How does a small protein hold a surface that offers strand edges with open backbone, greasy side chains, and charges of both signs within a short distance? Backbone has to pair with backbone, hydrophobic side chains need hydrophobic partners, and each charge needs its opposite. A charge of the wrong sign, or one buried without a partner, costs binding. That is the problem posed by this site on the F5/8 type C domain-containing protein from Afifella.

Target sequence: MALNGAALTLLGGRRGPTVPAYKYYRIRCLSFSANYWWRVREFELYPESGLAGTKLIGTASASSQKSTSEIPARAVDGNLETYWGARTSRAANVDQWFQITLPKAAIVLSARFSVYSGPGHHANLIAWEGSEDGINWIVLDEQPGTSTNRAWVNFERR

The binder is a 64-residue minibinder with three strands and a helix.

Starting binder sequence: MEVEYTYFKQYQYDPNYRDPDGYYDREYYVLERRSRDSDGILYSNRVLKSTDLSEVEAKYRELQ

Predicted complex (target, then binder):
């Protein structure tokens, strides 16, 4: 298993004999280093462990968007110079997530997102989640963030 | 099985909606059931999503 992170509430473990396919996959910010807008340069889903195989393509959506230029599509366009930005900072109990909806359910075994970060402006803990209906979610992995701009946070499915 | 309920703000993009600050997203309140099964797997289930905070607060209190 290539899973190297520790989750606060999810212990590492092997899934049963089948791995569920989901139509919806998202990253959800669980904590931030500062009261600032979360931004994501790219979010990518891979059918095989270790970011292997051909990246899966779907429709991007998010909890909000800061502007008409920082729209969800900017984080699935293959361009690390563009990004999606959340409308508001994480103050006052605001949920922040970025989602890819696949055209049909698929098994996704790894994922990553590219960090947008200035000094003190990054997610500290991120959940990678899957869902069959976009309403009911299961945590697939949790990973710490990084302050290194353009670096990647990698997820492996447990 | 551990279960808890919480609620928070969420925005949903709507190109036909413009709030007083000029944003194109509509503010919602979401009540969520969070649980962990015997294997430690975490789940999040949406119970209610509404633009009316009082409606969400009433449902939250009902579920306590």
């Amino acid at each position: 298993m290539a899973l190297n992170g520790a989750a606060l509430t999810l212990l590492g473990g092997r899934r049963g004999p089948t791995v569920p396919a989901y139509k919806y996959y998202r990253i959800r910010c669980l904590s931030f280093s500062a009261n600032y807008w979360w931004r994501v340069r790219e979010f990518e889903l891979y059918p095989e462990s270790g970011l292997a195989g051909t990246k899966l393509i779907g429709t991007a959506s998010a909890s909000s968007q800061k502007s008409t230029s920082e729209i969800p599509a900017r984080a699935v366009d293959g361009n690390l110079e563009t990004y999606w930005g959340a409308r508001t900072s994480r103050a006052a109990n605001v949920d922040q997530w970025f989602q890819i909806t696949l055209p049909k359910a698929a098994i996704v075994l790894s994922a990553r997102f590219s960090v947008y970060s200035g000094p003190g402006h990054h997610a500290n803990l991120i959940a990678w989640e899957g869902s069959e209906d976009g309403i009911n979610w299961i945590v697939l992995d949790e990973q710490p963030g990084t302050s290194t701009n353009r670096a990647w946070v990698n997820f492996e499915r447990r | 099985m551990e279960v808890e309920y919480t609620y928070f703000k969420q925005y949903q993009y709507d190109p036909n909606y413009r709030d007083p600050d000029g944003y194109y997203d509509r503010e919602y309140y979401v009540l969520e059931r969070r649980s962990r099964d015997s294997d430690g797997i975490l789940y999040s289930n949406r119970v209610l999503k509404s633009t009316d905070l009082s409606e969400v607060e009433a449902k939250y209190r009902e579920l306590q």

Nobody has measured binding here; the structures and the outcomes alike are computed by a predictive model. In the starting model, the binder's strand 1 runs along target residues Asn93 to Asp95, and its strand 3 pairs with target residues Ile135 to Val139. Binder acids in and near strand 2 face target Arg28 and Arg87. Each candidate below carries its edits on the incumbent, the best design so far, and replaces it only if it is predicted to bind better.

Problem: The first candidate is Glu32Val + Ile41Val. In the incumbent, strand 2's Glu32 forms a salt bridge with target Arg28, and strand 3's Ile41 packs against target Ile138. Does Glu32Val + Ile41Val do anything to predicted binding at all?

Solution: Yes, the model expects it to weaken binding, and the incumbent stays. No reliable pose emerges, so the new contacts can't be read. Valine has no charge to offer Arg28, which is a likely part of the loss.

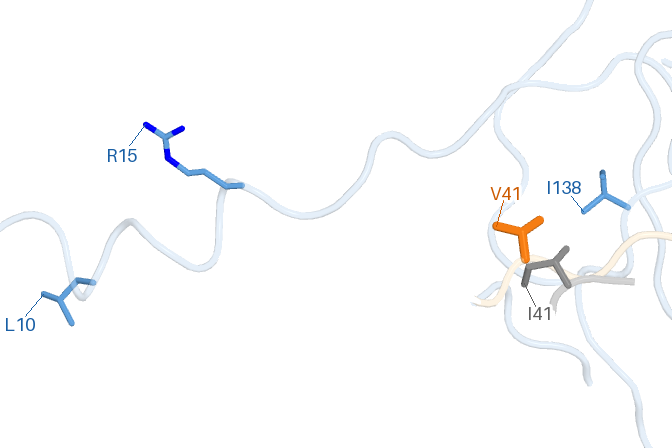
Close-up of Ile41Val, with the old binder side chain in gray, the new one in orange, and target Leu10, Arg15 and Ile138 in blue. These views use one predicted model apiece and draw its polar contacts as dashes; the description keeps to bonds found in a majority of the models.

Problem: Next comes Gly40Tyr + Asn45Glu, both in strand 3. Gly40 has no steady contact with the target, while Asn45 hydrogen-bonds to target Asn136 and packs against it. Which direction does predicted binding move with Gly40Tyr + Asn45Glu?

Solution: Downward, so the incumbent is unchanged. The model can't place this interface with confidence. Perhaps glutamate, longer and charged, replaces asparagine poorly beside the neutral Asn136, but the bulky Tyr40 could equally be responsible.

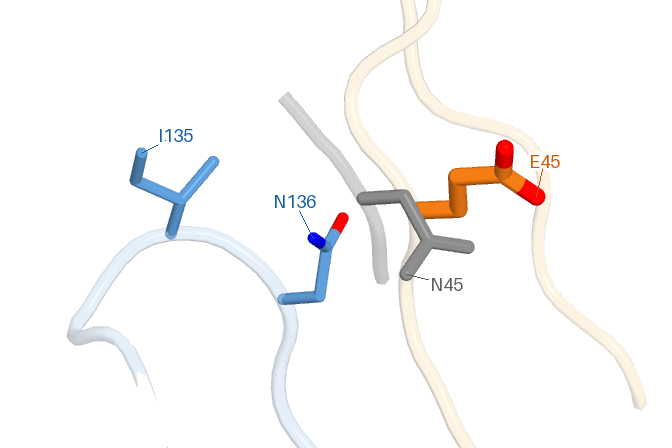
Close-up of Asn45Glu, with target Ile135 and Asn136.

Problem: This candidate is Lys9Gln + Asp25Glu. Strand 1's Lys9 shares backbone hydrogen bonds with target Asn93 and Asp95 and packs on target Val94. Strand 2's Asp25 packs on target Arg87 and forms a salt bridge with it. Does predicted binding survive Lys9Gln + Asp25Glu intact?

Solution: No, it is predicted to weaken, and neither edit is kept. The pose is too uncertain to show why. Glu25 still has the negative charge that suits Arg87, so charge at that position doesn't explain the drop.

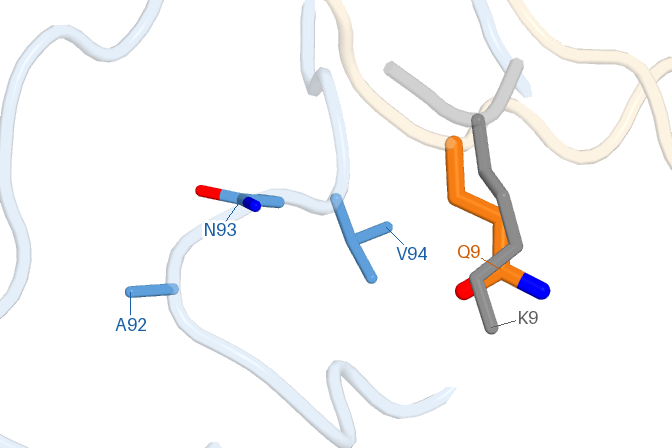
Close-up of Lys9Gln, with target Ala92, Asn93 and Val94.

Problem: Two strand 3 positions change in Ser44Phe + Arg46Val. Ser44 pairs backbone to backbone with target Trp137; Arg46 does the same with target Ile135 and also packs on it. How should this candidate be ranked against the incumbent in predicted binding?

Solution: Level with it, so the incumbent stays. Phe44 keeps the backbone pairing and adds packing on target Leu30, Glu129 and Val139. Val46 still packs on Ile135 but loses its backbone hydrogen bonds. Elsewhere, binder Gln10 leaves target Trp97, and binder Tyr11 loses its backbone pairing with target Ser63. The added aromatic packing may roughly pay for these losses.

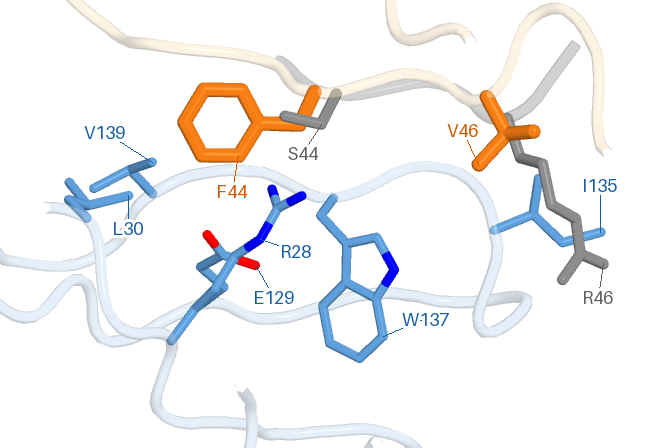
Close-up of Ser44Phe and Arg46Val, with target Arg28, Leu30, Glu129, Ile135, Trp137 and Val139.

Problem: The candidate is Tyr24Asn + Arg46Leu. Tyr24, in a loop, packs on target Thr68. Arg46 has the Ile135 contacts just described. Does Tyr24Asn + Arg46Leu do anything to predicted binding at all?

Solution: Yes, it is predicted to weaken it, and the incumbent remains. The modelled contacts are not dependable. Asparagine is smaller than tyrosine and probably covers Thr68 less well, though the share owed to Leu46 is unknown.

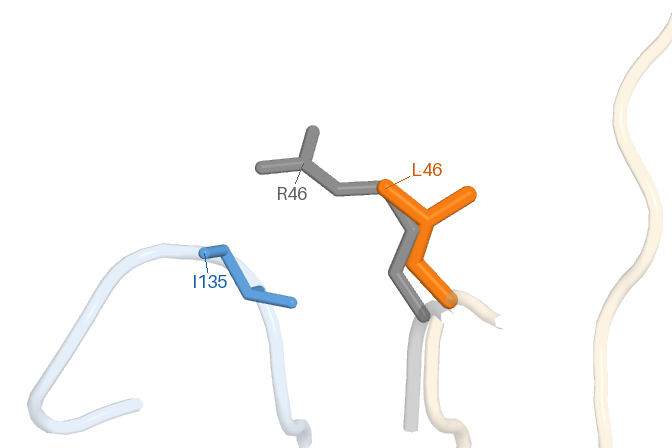
Close-up of Arg46Leu, with target Ile135.

Problem: Strand 1 takes both edits in Phe8Tyr + Lys9Pro. Phe8 packs on target Asn93 and Asp95, next to Lys9 with its backbone pairing to the same two residues. Which direction does predicted binding move?

Solution: Downward, and the incumbent holds. The model commits to no clear pose. Proline is generally a poor fit in a strand that bonds through its backbone, so Lys9Pro is a plausible culprit, but Phe8Tyr is not tested alone.

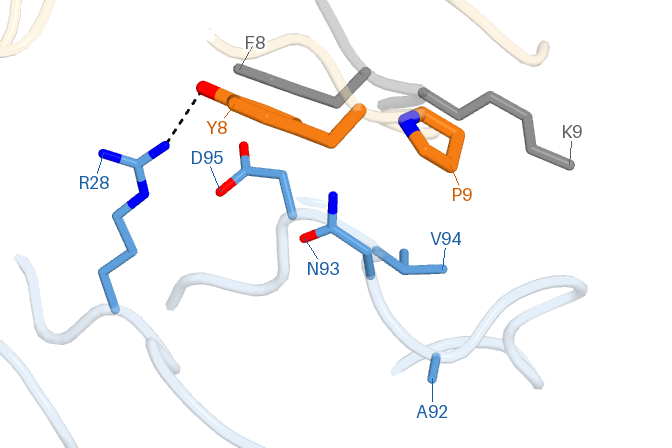
Close-up of Phe8Tyr and Lys9Pro, with target Arg28, Ala92, Asn93, Val94 and Asp95.

Problem: Glu32Arg + Ile41Thr returns to two earlier positions: the salt bridge to target Arg28 and the packing on target Ile138. Does predicted binding survive Glu32Arg + Ile41Thr intact?

Solution: No, the model has it weakening, and the incumbent is kept. Again the interface can't be read with confidence. Arg32 would bring a positive charge toward the positive Arg28, a likely source of repulsion.

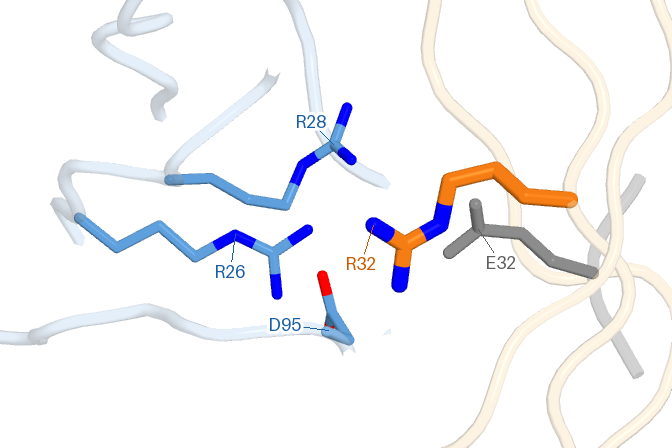
Close-up of Glu32Arg, with target Arg26, Arg28 and Asp95.

Problem: Tyr13Asp + Ser44Thr pairs a strand 1 edit with a strand 3 edit. Tyr13 packs on target Gln65, and Ser44 bonds through its backbone to target Trp137. How should the Tyr13Asp + Ser44Thr candidate be ranked in predicted binding?

Solution: Below the incumbent, which stays. The pose is unreliable. Aspartate lacks tyrosine's broad ring for packing on Gln65, which may explain some of the drop; the part played by Thr44 can't be separated.

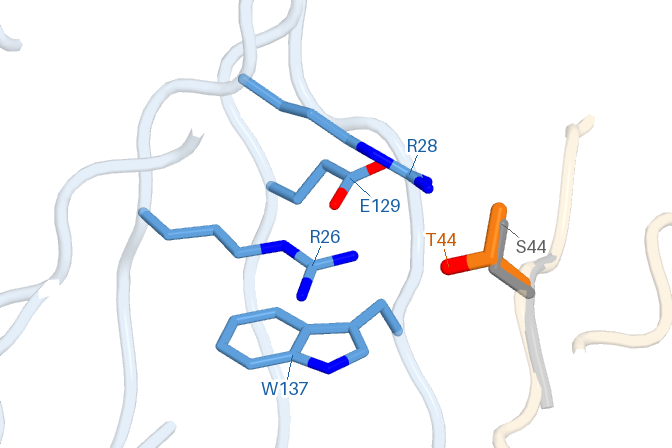
Close-up of Ser44Thr, with target Arg26, Arg28, Glu129 and Trp137.

Problem: The candidate is Glu32Gln + Leu42Glu. Glu32 still has its salt bridge to target Arg28. Leu42, in strand 3, pairs backbone to backbone with target Val139 and packs on it. Does this candidate do anything to predicted binding at all?

Solution: Yes, it is expected to weaken it, so neither edit is carried forward. No trustworthy contacts appear. Glutamine removes the charge facing Arg28, and glutamate sets a charge against greasy Val139; either could hurt.

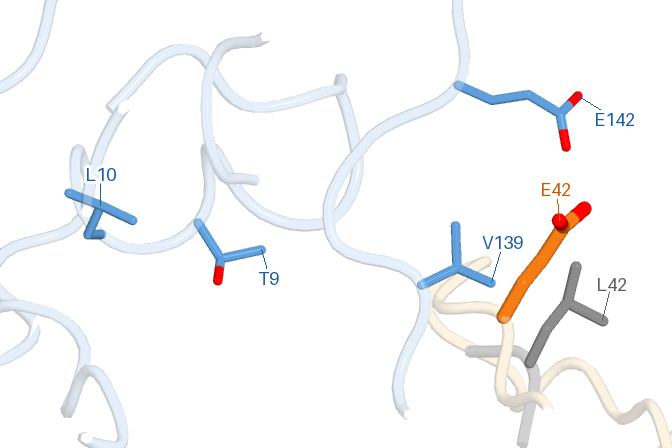
Close-up of Leu42Glu, with target Thr9, Leu10, Val139 and Glu142.

Problem: Ser44Val + Val56Ile again changes the strand 3 residue whose backbone pairs with target Trp137. Val56 sits in the helix, without steady target contact. Which direction does predicted binding move with Ser44Val + Val56Ile?

Solution: Upward, and both edits join the incumbent. Val44 keeps the backbone pairing, and Ile56 still has no steady contact. Binder Gln10 shifts from target Trp97 to target Asp95, Tyr11 loses its backbone bonds with Ser63, and Tyr13 leaves Gln65. These contacts don't explain the gain, and the two edits aren't separated.

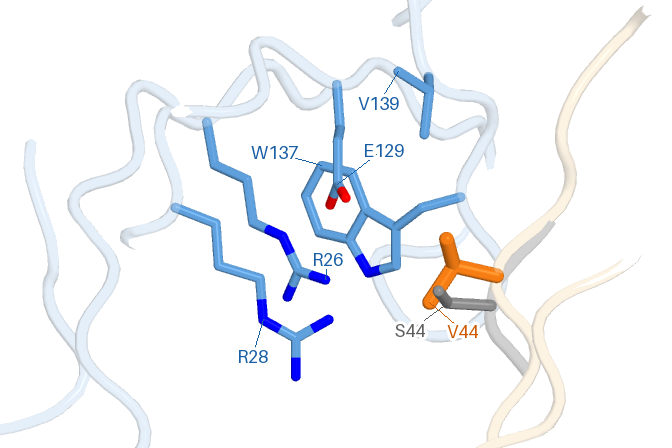
Close-up of Ser44Val, with target Arg26, Arg28, Glu129, Trp137 and Val139.

Problem: Glu32Gln + Val44Ser removes the charge facing target Arg28 and restores the original serine opposite target Trp137. Does predicted binding survive Glu32Gln + Val44Ser intact?

Solution: No, it weakens by a large margin in the model, and the incumbent keeps Glu32 and Val44. The contacts are not resolved well enough to read. Losing the charge that pairs with Arg28 is a reasonable suspect, but the return to serine may contribute.

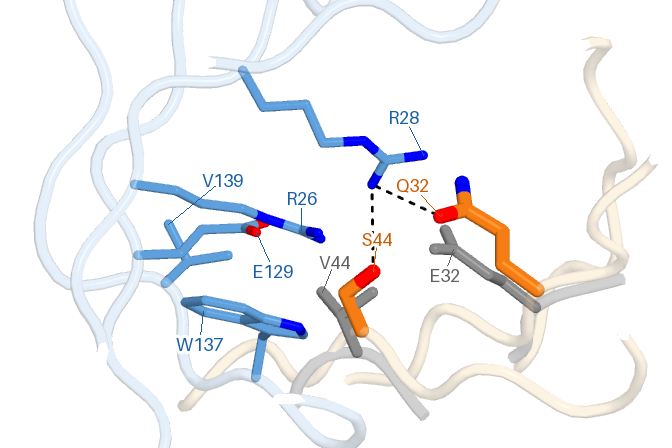
Close-up of Val44Ser and Glu32Gln, with target Arg26, Arg28, Glu129, Trp137 and Val139.

Problem: Neighbors in strand 3 change in Leu42Thr + Tyr43Arg. Leu42 pairs with and packs on target Val139, while Tyr43 packs on target Ile138. How should Leu42Thr + Tyr43Arg be ranked against the incumbent in predicted binding?

Solution: Above it, so Thr42 and Arg43 are carried forward. Both new residues keep the old contacts, and binder Arg46 gains a hydrogen bond from its backbone to target Asn136. That extra bond may help, but the credit can't be divided between the edits.

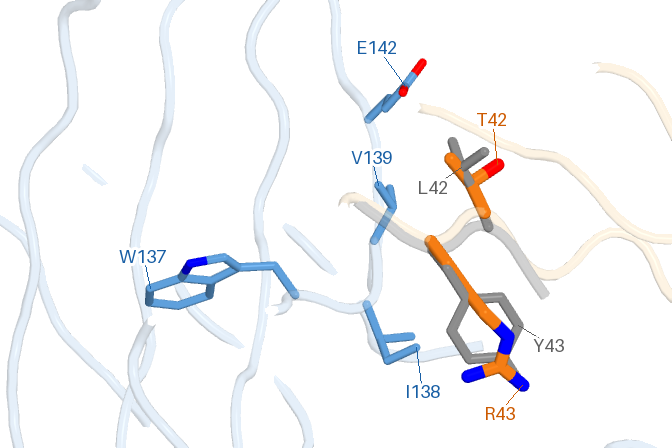
Close-up of Leu42Thr and Tyr43Arg, with target Trp137, Ile138, Val139 and Glu142.

Problem: Thr42Leu + Val44Ser takes two strand 3 positions back to their starting residues. Thr42 pairs with and packs on target Val139; Val44 pairs with target Trp137. Does this candidate do anything to predicted binding at all?

Solution: Yes, the model says it weakens it greatly, and the incumbent stays. Leu42 and Ser44 keep the direct contacts. Tyr11 even gains packing on target Val94, Tyr13 on Gln65 and Asp25 on Arg87. However, binder Arg34 loses a salt bridge with target Glu142, and Arg46 loses its backbone bond to Asn136. The lost charge pair may matter most.

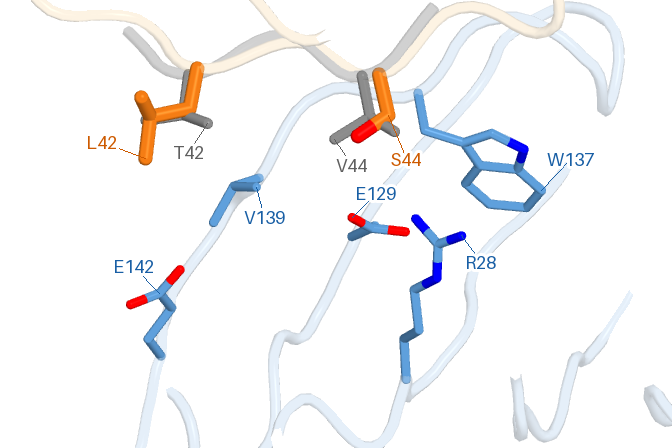
Close-up of Val44Ser and Thr42Leu, with target Arg28, Glu129, Trp137, Val139 and Glu142.

Problem: Ile41Leu + Asn45Asp revisits the residue packed on target Ile138 and the one hydrogen-bonded to target Asn136. Which direction does predicted binding move with Ile41Leu + Asn45Asp?

Solution: Nowhere; it stays flat by prediction, and the incumbent is retained. Leu41 still packs on Ile138, Asp45 only grazes Asn136, and binder Tyr11 gains packing on target Val94. Leucine matches isoleucine in size and greasiness, which probably preserves that contact.

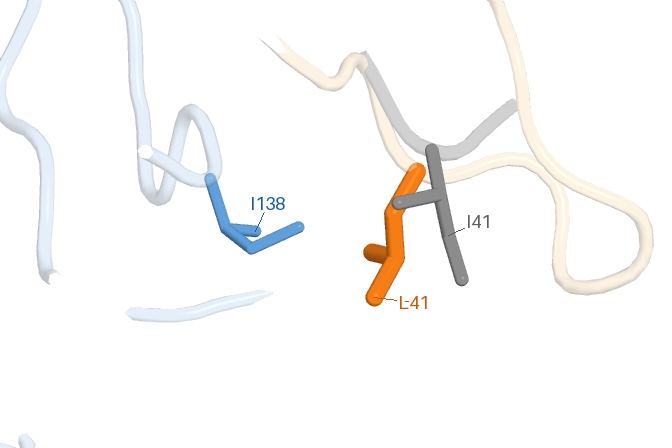
Close-up of Ile41Leu, with target Ile138.

Problem: The candidate is Tyr11Asn + Glu32Lys. In the incumbent, strand 1's Tyr11 packs on target Ser64 and Arg87, and Glu32 forms its salt bridge with target Arg28. Does predicted binding survive Tyr11Asn + Glu32Lys intact?

Solution: No, it is predicted to weaken severely, and the incumbent is unchanged. Asn11 makes only slight contact with Ser63, Ser64 and Arg87. Lys32 finds a salt bridge with target Asp95 but sits near the like charges of Arg26 and Arg28, and Arg46 loses its backbone bond to Asn136. Repulsion at Lys32 probably contributes.

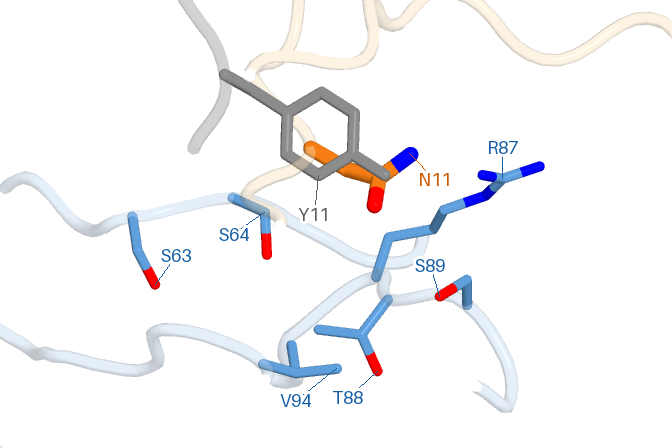
Close-up of Tyr11Asn, with target Ser63, Ser64, Arg87, Thr88, Ser89 and Val94.

Problem: Arg43Gln + Arg46Val removes two arginines from strand 3. Arg43 packs on target Ile138; Arg46 packs on target Ile135 and bonds through its backbone to target Asn136. How should this candidate be ranked in predicted binding?

Solution: Far below the incumbent, which stays. Gln43 and Val46 keep their packing, and Tyr11 gains packing on Val94, but the backbone bond to Asn136 is gone. That loss may contribute, although Arg46Val ranks level earlier, beside Ser44Phe.

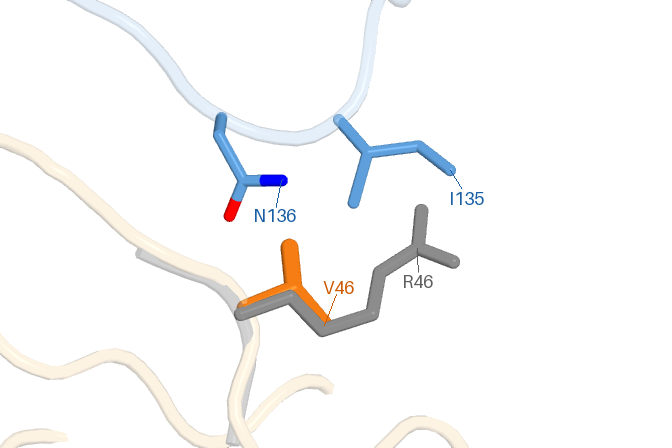
Close-up of Arg46Val, with target Ile135 and Asn136.

Problem: Arg43Tyr + Val44Ser brings back two starting residues, at the positions facing target Ile138 and Trp137. Does Arg43Tyr + Val44Ser do anything to predicted binding at all?

Solution: Yes, it weakens it heavily in the model, so Arg43 and Val44 remain. Tyr43 still packs on Ile138, and Ser44 keeps its backbone pairing. Gln10 regains Trp97, and backbone bonds return from Tyr11 to Ser63 and from Arg46 to Ile135. Arg34's salt bridge with Glu142 and Arg46's bond to Asn136 disappear. Losing that charge pair is again a possible reason.

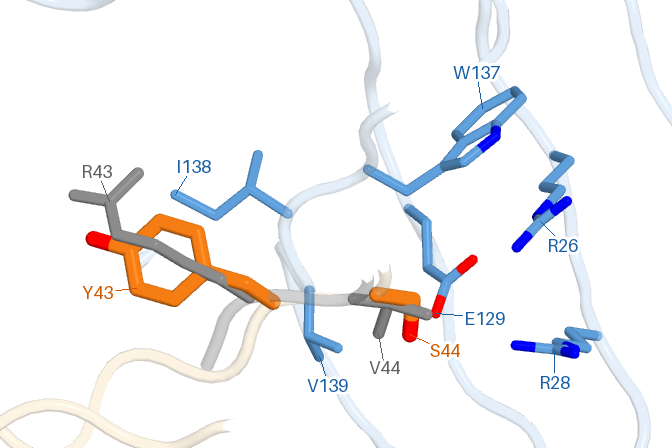
Close-up of Val44Ser and Arg43Tyr, with target Arg26, Arg28, Glu129, Trp137, Ile138 and Val139.

Problem: Lys9Leu + Val44Pro changes one residue in each strand that pairs with the target. Lys9 bonds through its backbone to target Asn93 and Asp95 and packs on Val94; Val44 pairs with target Trp137. Which direction does predicted binding move?

Solution: Downward, by a wide margin, and the incumbent stands. No dependable pose is found. Proline again suits a backbone-paired strand badly, a likely factor, though Leu9 may also cost something.

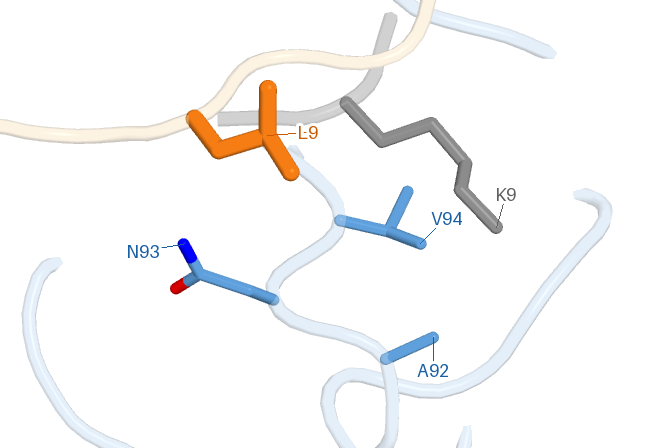
Close-up of Lys9Leu, with the variant laid onto the earlier design's pose and target Ala92, Asn93 and Val94 shown.

Problem: Tyr7His + Tyr11Leu changes two strand 1 tyrosines. Tyr7 makes only marginal contact with target Asn93, while Tyr11 packs on target Ser64 and Arg87. Does predicted binding survive Tyr7His + Tyr11Leu intact?

Solution: Yes, and the model has it improving, so both edits are carried forward. His7 gains a backbone hydrogen bond to Asn93. Leu11 gives up Ser64 and Arg87 and packs on target Val94, a greasy partner that plausibly suits leucine. The two effects aren't separated.

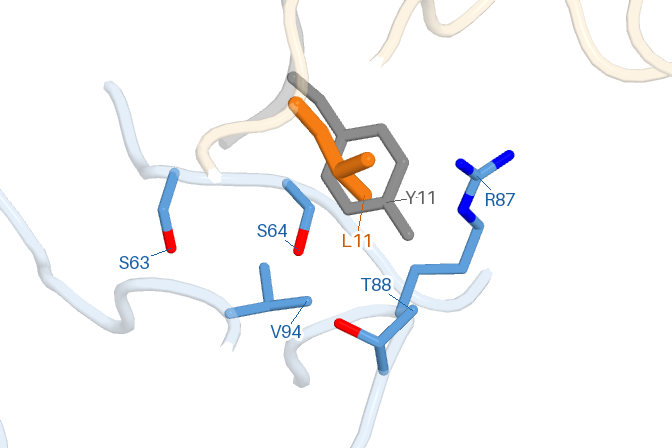
Close-up of Tyr11Leu, with target Ser63, Ser64, Arg87, Thr88 and Val94.

This last candidate is the best design overall. It differs from the start by Tyr7His, Tyr11Leu, Leu42Thr, Tyr43Arg, Ser44Val and Val56Ile, and it is predicted to bind far better, with a confidently modelled interface.

Final binder sequence: MEVEYTHFKQLQYDPNYRDPDGYYDREYYVLERRSRDSDGITRVNRVLKSTDLSEIEAKYRELQ

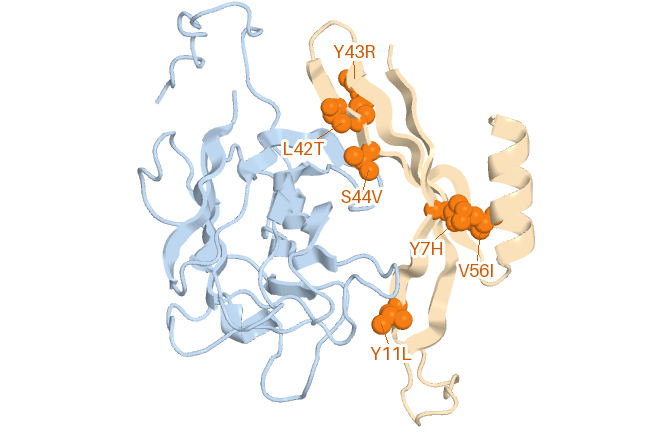
The whole final complex, with the target in pale blue, the binder in pale orange, and the side chains that differ from the start as orange spheres.

What does this target want from a binder? The predictions favor two backbone-paired strands: binder positions 7 and 9 along target Asn93 to Asp95, and positions 42, 44 and 46 along target Ile135 to Val139. Proline ranks lower at both places tried, 9 and 44, though never alone. Lys9 is best kept, since glutamine and leucine also come with losses.

Charge matters around the edges. Glu32 faces target Arg28, and every replacement tried, whether neutral or positive, sits in a weaker candidate, always with a second edit. Asp25 pairs with Arg87, and Arg34 with Glu142.

In strand 3, position 41 wants a greasy side chain about the size of isoleucine or leucine. Threonine at 42, arginine at 43 and valine at 44 make up the favored set, and candidates that undo part of it fall far behind, though always with two edits at once. A charge at 42 looks unwise. Asn45 hydrogen-bonds to Asn136; aspartate there ranks level, glutamate lower. Arg46 is the safer choice, as valine gives mixed results. In strand 1, leucine at 11 suits Val94, while asparagine there appears in a much weaker candidate.